# Substitutions in an antibody Fv against a peptidase S24/S26 domain protein

Target sequence: MFVASEDYNDVGLKLDDRLIKRPAATFFLRAAGSEPDADIKDGDLLIVDRAEPPAPGKVIVAVVHGEMLTRRLPPGWREDDGLEVWGVVTFVIRAP

Starting antibody Fv: VH: DVQLQESGPGLVKPSQSLSLTCTVTGYSITRKYGWNWIRQFPGNELEWMGYINYSGKIYYNPSLKSRISITRDTSKNQFFLQLNPVTTEDTATYYCARGFVITMYLQYWGQGTLVTVSA VL: DIKMTQSPSLMSASPGEKVTMTCSASSSVQFIYWYQQKPRSSPKPWIYLTSKLASGVPARFSGSGSGTSYSLTISSMEAEDAATYYCQQATSYSSTFGAGTKLEIK

Computed backbone of the complex, before any changes:
């Protein structure tokens, strides 16, 4: 089943309005390597919101010894675990 | 300093249960990290078996999921491995190790304990 | 699951020789770890996050790679480097090891 948006032909369609909740906190990162438990593939464009609170089940960008990596936070994860969360991946954009 | 020590029977019969204890000193298993079991076969191949994290959540290697159980006793600062049923192919040196939960870097390993499965 | 293939399974090197061993992943990964193991000892952390040396590891060791292809290099072999080296990958919820490369001194 598929229903096209009545506005999809409008040159005013702005993905920023659809995808970006907090522009000042939002960054675009290119994934290097895959993380199948987070449904991230090498080369994916990641929309990362640094103000989005991390929580179990969310996909995050972590900083570990100066390296950025992506991971899905496990059930039972707690914010006080000493992990440096750089931001939450809110969207993944992938060319098929 | 954190130390991990494996203990348990060195000989188990096929079709029975393998049970091991990892005793942790110098760090609480409920504070942080993942508490892992790894085994090394006689041909030196390593296999990550699974872990229990600081919050008590458990993750298993899918190849073992039907036979493995990892539990803990937080009052004794111990975590346990049970593998049931075993075959002679489960003969290995079993290690416990502390690793990072998200990245699974295994920084501290026990000395290992050999478990032989034979009739 | 992601299979890790190490090559060669066995190699020898003379003192001073450059050594390179490889670790291949069945699908792209973000990073790998390396462990060194000597006889009658547990594995030791050696290289983490593909290229960073663990504490106490001599500077003659280096790690590199990306995607599916990774390597460990010793710029100049020393007798104490004779050991078995294992690579490891990890996803958010699971991990696998390679079968190891045994490095012997000639």
């Amino acid at each position: 089943m598929f229903v096209a948006s009545e506005d999809y032909n409008d040159v005013g369609l702005k993905l920023d309005d659809r995808l970006i909740k907090r522009p000042a906190a939002t960054f675009f990162l290119r994934a290097a390597g895959s993380e199948p438990d987070a449904d991230i593939k090498d080369g994916d464009l990641l929309i990362v919101d640094r103000a989005e609170p991390p929580a179990p089940g969310k996909v995050i960008v972590a900083v570990v010894h100066g390296e950025m990596l992506t991971r899905r936070l496990p059930p039972g994860w707690r914010e006080d675990d000493g992990l440096e969360v750089w931001g939450v991946v809110t969207f993944v954009i992938r060319a098929p | 300093d954190v130390q991990l020590q494996e203990s348990g029977p060195g000989l188990v019969k096929p079709s029975q249960s393998l049970s091991l204890t990892c005793t942790v000193t110098g760090y609480s298993i409920t504070r942080k990290y993942g508490w892992n079991w790894i085994r090394q076969f006689p041909g030196n191949e390593l296999e990550w078996m699974g872990y229990i994290n600081y919050s008590g959540k458990i993750y298993y290697n899918p190849s073992l999921k039907s036979r493995i159980s990892i539990t803990r006793d937080t009052s004794k600062n111990q975590f346990f491995l049970q593998l049931n049923p075993v075959t002679t192919e489960d003969t290995a040196t079993y290690y416990c190790a502390r690793g990072f939960v998200i990245t699974m870097y295994l920084q501290y390993w026990g000395q290992g304990t050999l478990v032989t499965v034979s009739a | 699951d992601i299979k890790m293939t190490q090559s060669p399974s066995l190699m020898s090197a003379s003192p001073g020789e450059k050594v390179t061993m490889t670790c291949s992943a069945s699908s792209s990964v973000q990073f790998i770890y390396w462990y060194q193991q000597k006889p009658r000892s547990s594995p030791k952390p050696w290289i983490y996050l593909t290229s960073k040396l663990a504490s106490g590891v001599p500077a003659r060791f280096s790690g590199s790679g990306s995607g599916t292809s990774y390597s460990l290099t010793i710029s100049s072999m020393e007798a104490e480097d004779a050991a078995t080296y294992y690579c490891q990958q990890a996803t958010s919820y699971s991990s696998t090891f390679g079968a190891g490369t045994k490095l012997e001194i000639k």

The target is a peptidase S24/S26A/S26B/S26C domain-containing protein from unclassified Elusimicrobiota. The site combines strand residues, including Val64, Glu67 and Leu69 to Leu73, with loops around Gly33 to Asp42, His65, and Pro74 to Leu83.

H: and L: mark the binder's heavy and light chains, and unprefixed residues belong to the target. Numbering runs sequentially along each chain, not by an antibody scheme. Each mutant is built on and compared with the best design so far, the template. Every structure and outcome here is computed, and none has been checked by experiment.

## L:S92Q

L:Ser92, in CDR-L3, hydrogen-bonds to Glu35, Asp37 and the backbone of Arg72. Will the target be bound less tightly with glutamine here?

Yes, far less tightly, the prediction says. No reliable pose emerges, so new contacts cannot be read. Perhaps the longer side chain cannot fit where serine does.

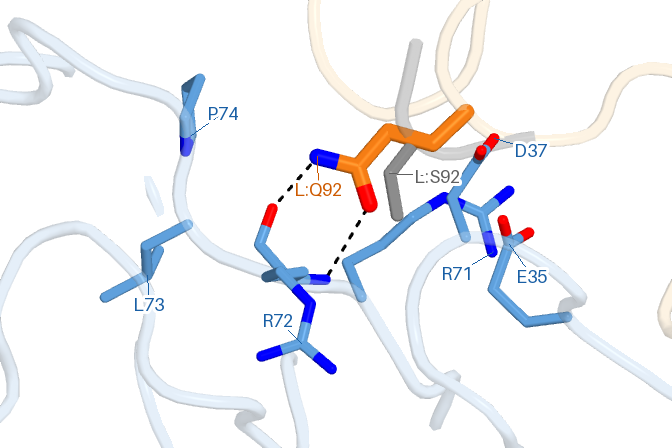
L:S92Q near Glu35, Asp37 and Arg72, with the old side chain gray, the new one orange and target residues blue. Throughout, dashed lines are the polar contacts of just the one model drawn; only those that persist from model to model count as bonds in the text.

## H:Y54D + L:V29L

H:Tyr54, in CDR-H2, packs against and hydrogen-bonds to Arg78 and Asp81. L:Val29, in CDR-L1, grazes Gly33 and Ser34. Where does this mutant land relative to the template?

Above it in predicted binding, and it becomes the template. H:Asp54 forms a salt bridge with Arg78, while L:Leu29 stays marginal. L:Ser28 gains hydrogen bonds to Ser34 and Asp42, and L:Gln30 loses its bond to Arg71. Charge pairing is a plausible cause, but neither substitution is tested alone.

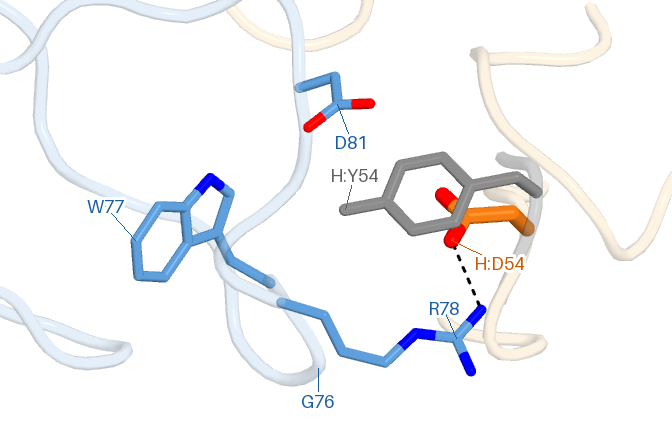
H:Y54D beside Arg78 and Asp81.

## L:L49F + L:A90Q

L:Leu49, in CDR-L2, rests on Val64 and Glu67. L:Ala90, in CDR-L3, hydrogen-bonds through its backbone to Arg71. With phenylalanine and glutamine in their places, would the binder hold on more firmly?

No, its predicted hold is far weaker. L:Phe49 extends its contacts to His65 and Leu69, and L:Gln90 keeps the backbone bond. Those contacts do not explain the loss; either larger side chain might cause crowding.

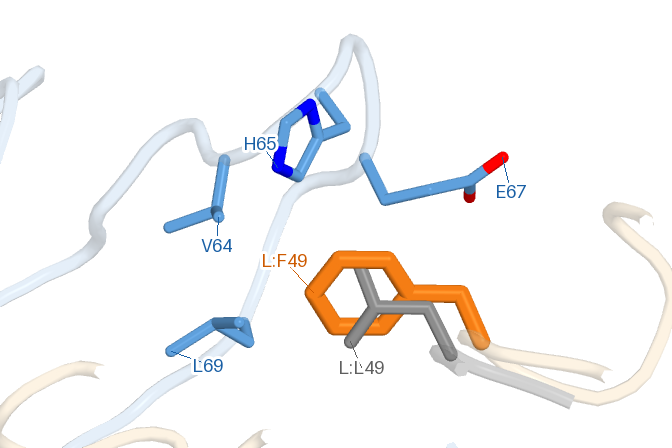
L:L49F with Val64, His65, Glu67 and Leu69.

## H:K57H

H:Lys57, in CDR-H2, lies against Pro75 and Gly76. Does histidine help or hurt?

It helps predicted binding and is carried forward. H:His57 touches only Pro75, while H:Lys32 gains contact with Asp80 and H:Ile102 with Trp77. A compact ring may suit proline better than a flexible, charged chain does, though the gain could come from those other contacts.

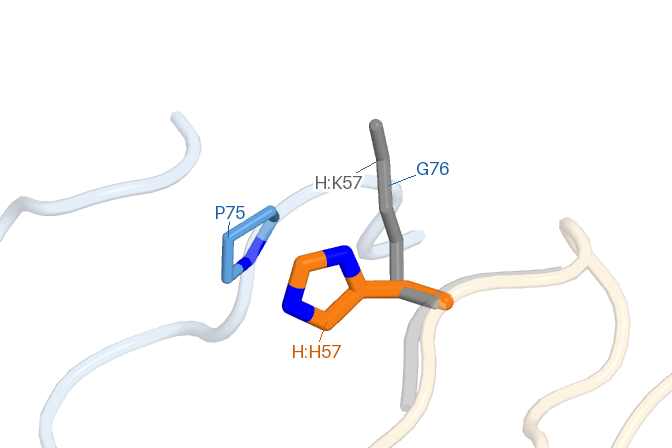
H:K57H next to Pro75 and Gly76.

## L:L49P

Return to L:Leu49, on Val64 and Glu67. Does proline improve binding?

No, it is predicted to be roughly neutral, and leucine stays. L:Pro49 keeps both partners and adds His65, while L:Phe31 trades Arg71 for Glu67. The nonpolar ring seems to cover this patch adequately.

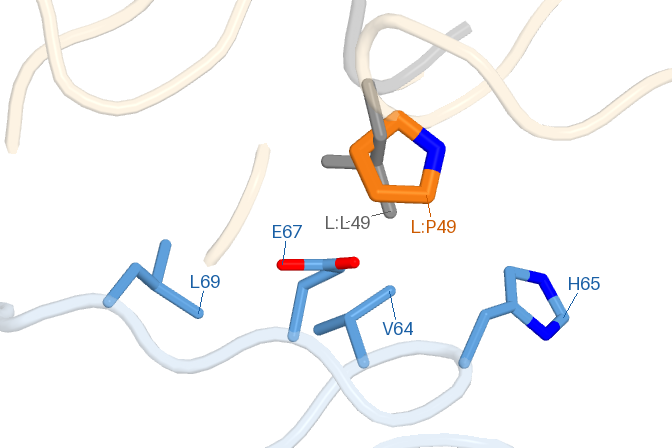
L:L49P with Val64, His65, Glu67 and Leu69.

## L:A90G

L:Ala90 meets Arg71 through its backbone. Does a glycine mutant bind less well than the template?

Yes, it is expected to bind less well. The backbone bond survives, but H:Ile102 loses Trp77. Alanine's methyl group may steady the loop, which glycine would leave more flexible.

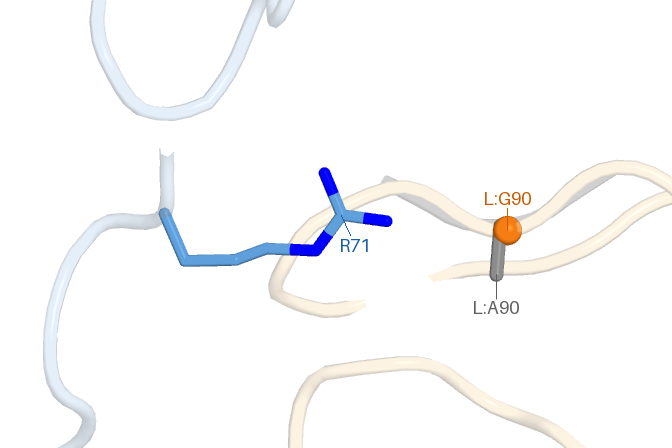
L:A90G beside Arg71.

## L:L49G

Will the target be bound less tightly if glycine replaces L:Leu49, the side chain covering Val64 and Glu67?

Yes, the modelled grip weakens. L:Gly49 makes no lasting contact, L:Lys52 stops packing on Glu67, and H:Asp54 sits near the like-charged Asp81. Since proline is tolerated, the position probably needs some nonpolar bulk rather than leucine specifically.

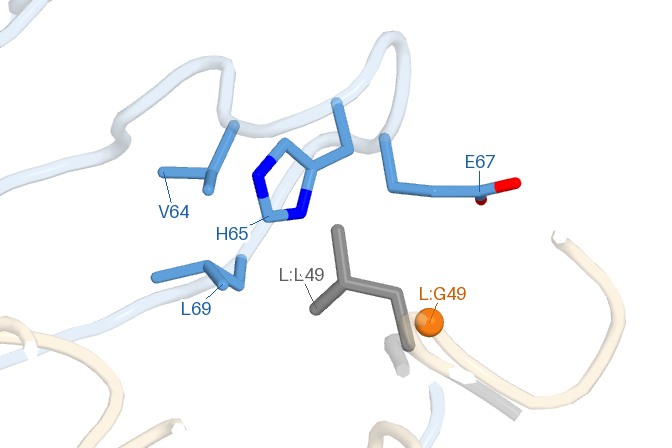
L:L49G with Val64, His65, Glu67 and Leu69.

## L:S28L

L:Ser28, in CDR-L1, hydrogen-bonds through its backbone to Ser34 and through its side chain to Asp42. Where does a leucine mutant land?

Far below the template in predicted binding. L:Leu28 has no stable partner, the binder shifts, and L:Ser92 loses its backbone bond to Asp37. A bulky hydrocarbon probably fits poorly against this polar loop.

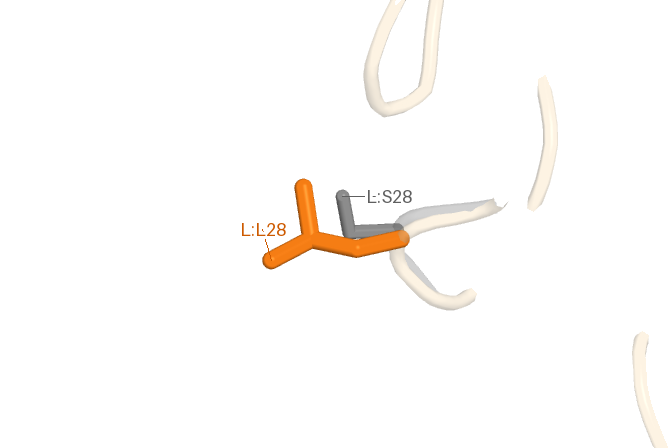
L:S28L, with the old binder overlaid on the new pose and no target residue near enough to draw.

## H:I102V

H:Ile102, in CDR-H3, makes a backbone hydrogen bond to Arg71 and packs against Arg71, Pro74, Trp77 and Leu83. Would valine hold the target more firmly?

No, about as firmly in the prediction, so isoleucine remains. H:Val102 keeps Arg71 and Leu83 but gives up Pro74 and Trp77, while H:Ser55 gains a hydrogen bond to Arg78. The lost packing may be dispensable, or offset by that bond.

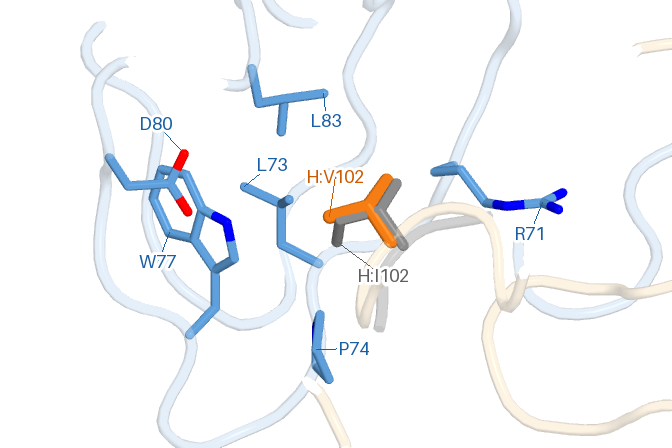
H:I102V among Arg71, Pro74, Trp77 and Leu83.

## L:S92Y + L:Y93W

L:Ser92 bonds to Glu35, Asp37 and Arg72. Its neighbour L:Tyr93 makes a backbone bond to Asp37 and lies against Asp37, Arg72 and Pro74. Do tyrosine and tryptophan help or hurt?

They hurt predicted binding badly. L:Tyr92 touches only Pro74 and L:Trp93 only Asp37, and the hydrogen bonds at both positions disappear. The blame cannot be divided, but the result fits the glutamine mutant in suggesting little room at L:92.

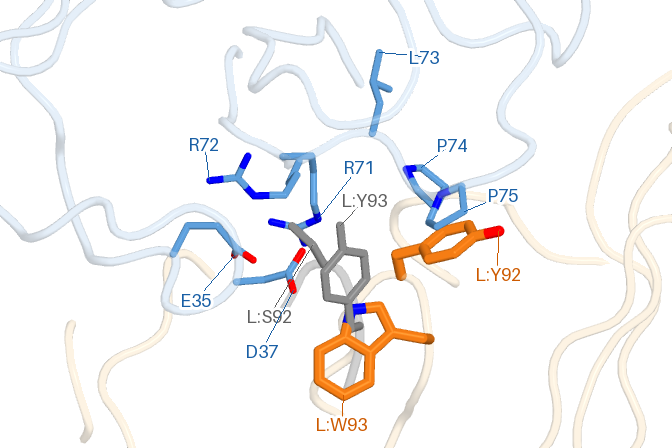
L:S92Y + L:Y93W near Glu35, Asp37, Arg72 and Pro74.

## H:R31K

H:Arg31, in CDR-H1, only brushes Arg78. Does lysine improve binding?

No, the computed effect is about neutral, and the template stands. H:Lys31 brushes Arg78 too. Exchanging one positive side chain for another at the rim probably changes little.

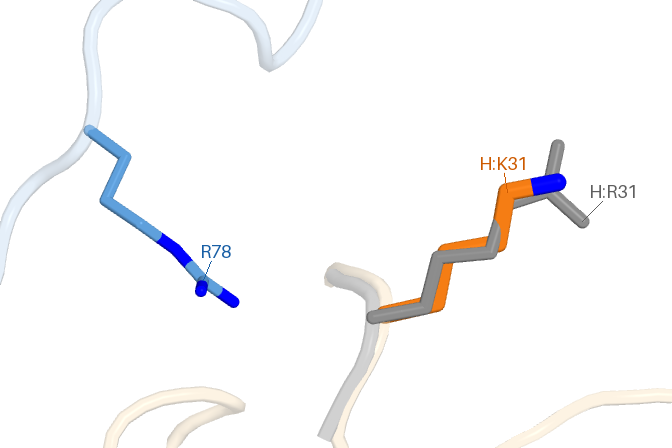
H:R31K near Arg78.

## H:F100Y + L:S28T

H:Phe100, in CDR-H3, scarcely reaches Asp81, while L:Ser28 bonds to Ser34 and Asp42. Does this mutant bind less well than the template?

No, it is predicted to bind about as well, and is not adopted. H:Tyr100 has no consistent contact. L:Thr28 hydrogen-bonds to Ser34 but loses Asp42. Unless the substitutions offset each other, a small hydroxyl-bearing residue that holds Ser34 seems sufficient.

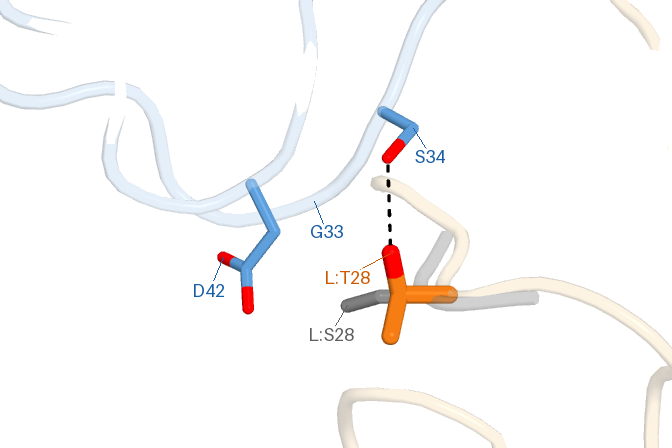
L:S28T with Gly33, Ser34 and Asp42.

## L:S28V + L:Y93F

L:Ser28 holds Ser34 and Asp42, and L:Tyr93 lies along Asp37, Arg72 and Pro74. Will the target be bound less tightly with both hydroxyl groups gone?

Yes, far less tightly in the model. L:Val28 touches Gly33 and Asp42 without hydrogen bonds. L:Phe93 keeps its backbone bond to Asp37, but both it and L:Ser92 stop packing on Arg72. Valine resembles threonine in shape, hinting that polarity matters at L:28, though the phenylalanine may also contribute.

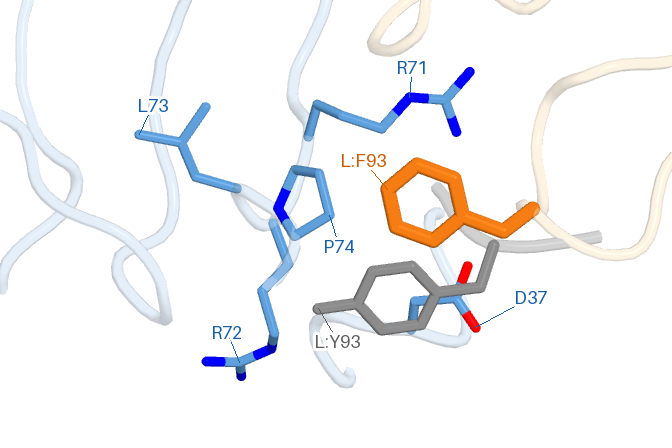
L:Y93F near Asp37, Arg72 and Pro74.

## H:K32M

H:Lys32, in CDR-H1, lies against Asp80 and Asp81 and forms a salt bridge with the latter. Where does a methionine mutant land?

Far below the template in computed binding. H:Met32 touches both aspartates, but the salt bridge is gone. With similar packing retained, the missing positive charge is the likely cause.

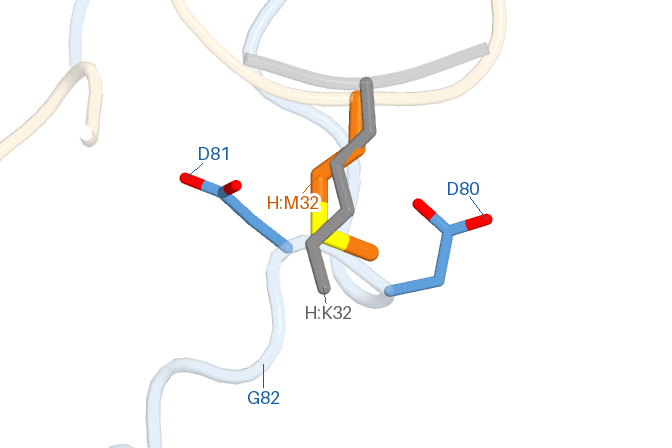
H:K32M beside Asp80 and Asp81.

## H:Y59I

H:Tyr59, in CDR-H2, rests on Pro74 and Pro75. Would isoleucine hold the target more firmly?

Yes, more firmly by prediction, and it joins the template. H:Ile59 only grazes Pro74, while L:Tyr93 gains a hydrogen bond to the backbone of Leu73. H:Lys32 loses Asp80 and L:Leu49 loses Glu67. Removing the large ring may let L:Tyr93 settle, so the benefit could be indirect.

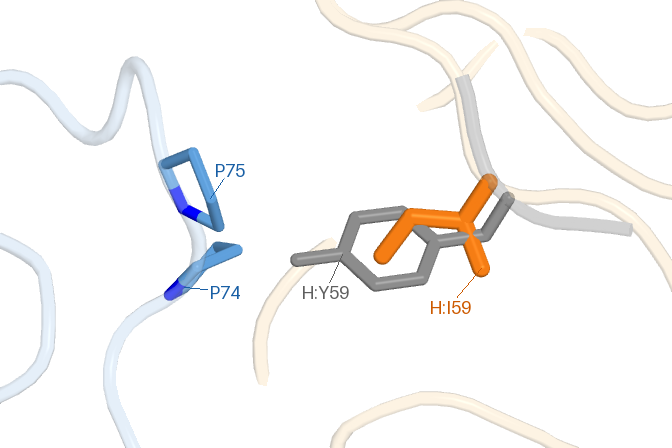
H:Y59I next to Pro74 and Pro75.

## What this target wants

The best design carries H:Y54D + L:V29L + H:K57H + H:Y59I. It is predicted to bind far better than the starting Fv, with a confidently modelled interface.

Final sequence: VH: DVQLQESGPGLVKPSQSLSLTCTVTGYSITRKYGWNWIRQFPGNELEWMGYINDSGHIIYNPSLKSRISITRDTSKNQFFLQLNPVTTEDTATYYCARGFVITMYLQYWGQGTLVTVSA VL: DIKMTQSPSLMSASPGEKVTMTCSASSSLQFIYWYQQKPRSSPKPWIYLTSKLASGVPARFSGSGSGTSYSLTISSMEAEDAATYYCQQATSYSSTFGAGTKLEIK

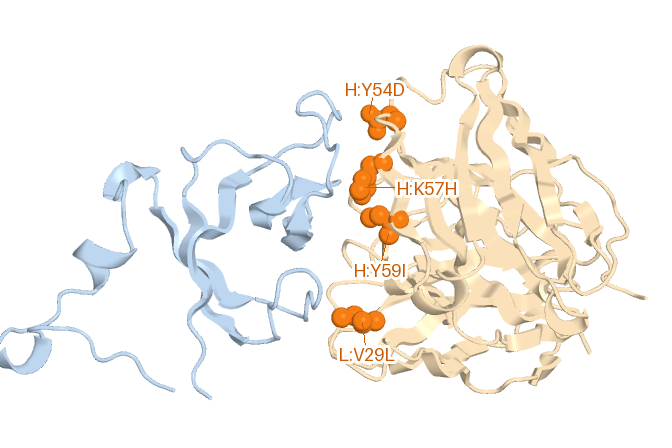
The final complex, with the target pale blue, the binder pale orange and side chains that differ from the start as orange spheres.

So what do the predictions favor? Against the polar loop from Gly33 to Asp42, they favor small hydrogen-bonding residues: serine at L:92, and serine or possibly threonine at L:28. Tyrosine at L:93 reaches Asp37, Arg72 and Leu73, while the backbones of L:Ala90 and H:Ile102 hold Arg71, with valine tolerated at H:102.

Near Arg78 and Asp81, they favor complementary charges: lysine at H:32, although its final contact is a hydrogen bond to the backbone of Asp81, and aspartate at H:54, tested only alongside L:V29L. By Pro74 and Pro75, they prefer histidine at H:57 and isoleucine at H:59. Over Val64, L:49 needs a moderate nonpolar side chain such as leucine or proline.

They argue against bulk at L:92, hydrocarbon side chains at L:28, glycine at L:49 or L:90, and removing the charge at H:32. More contacts alone do not ensure better predicted binding.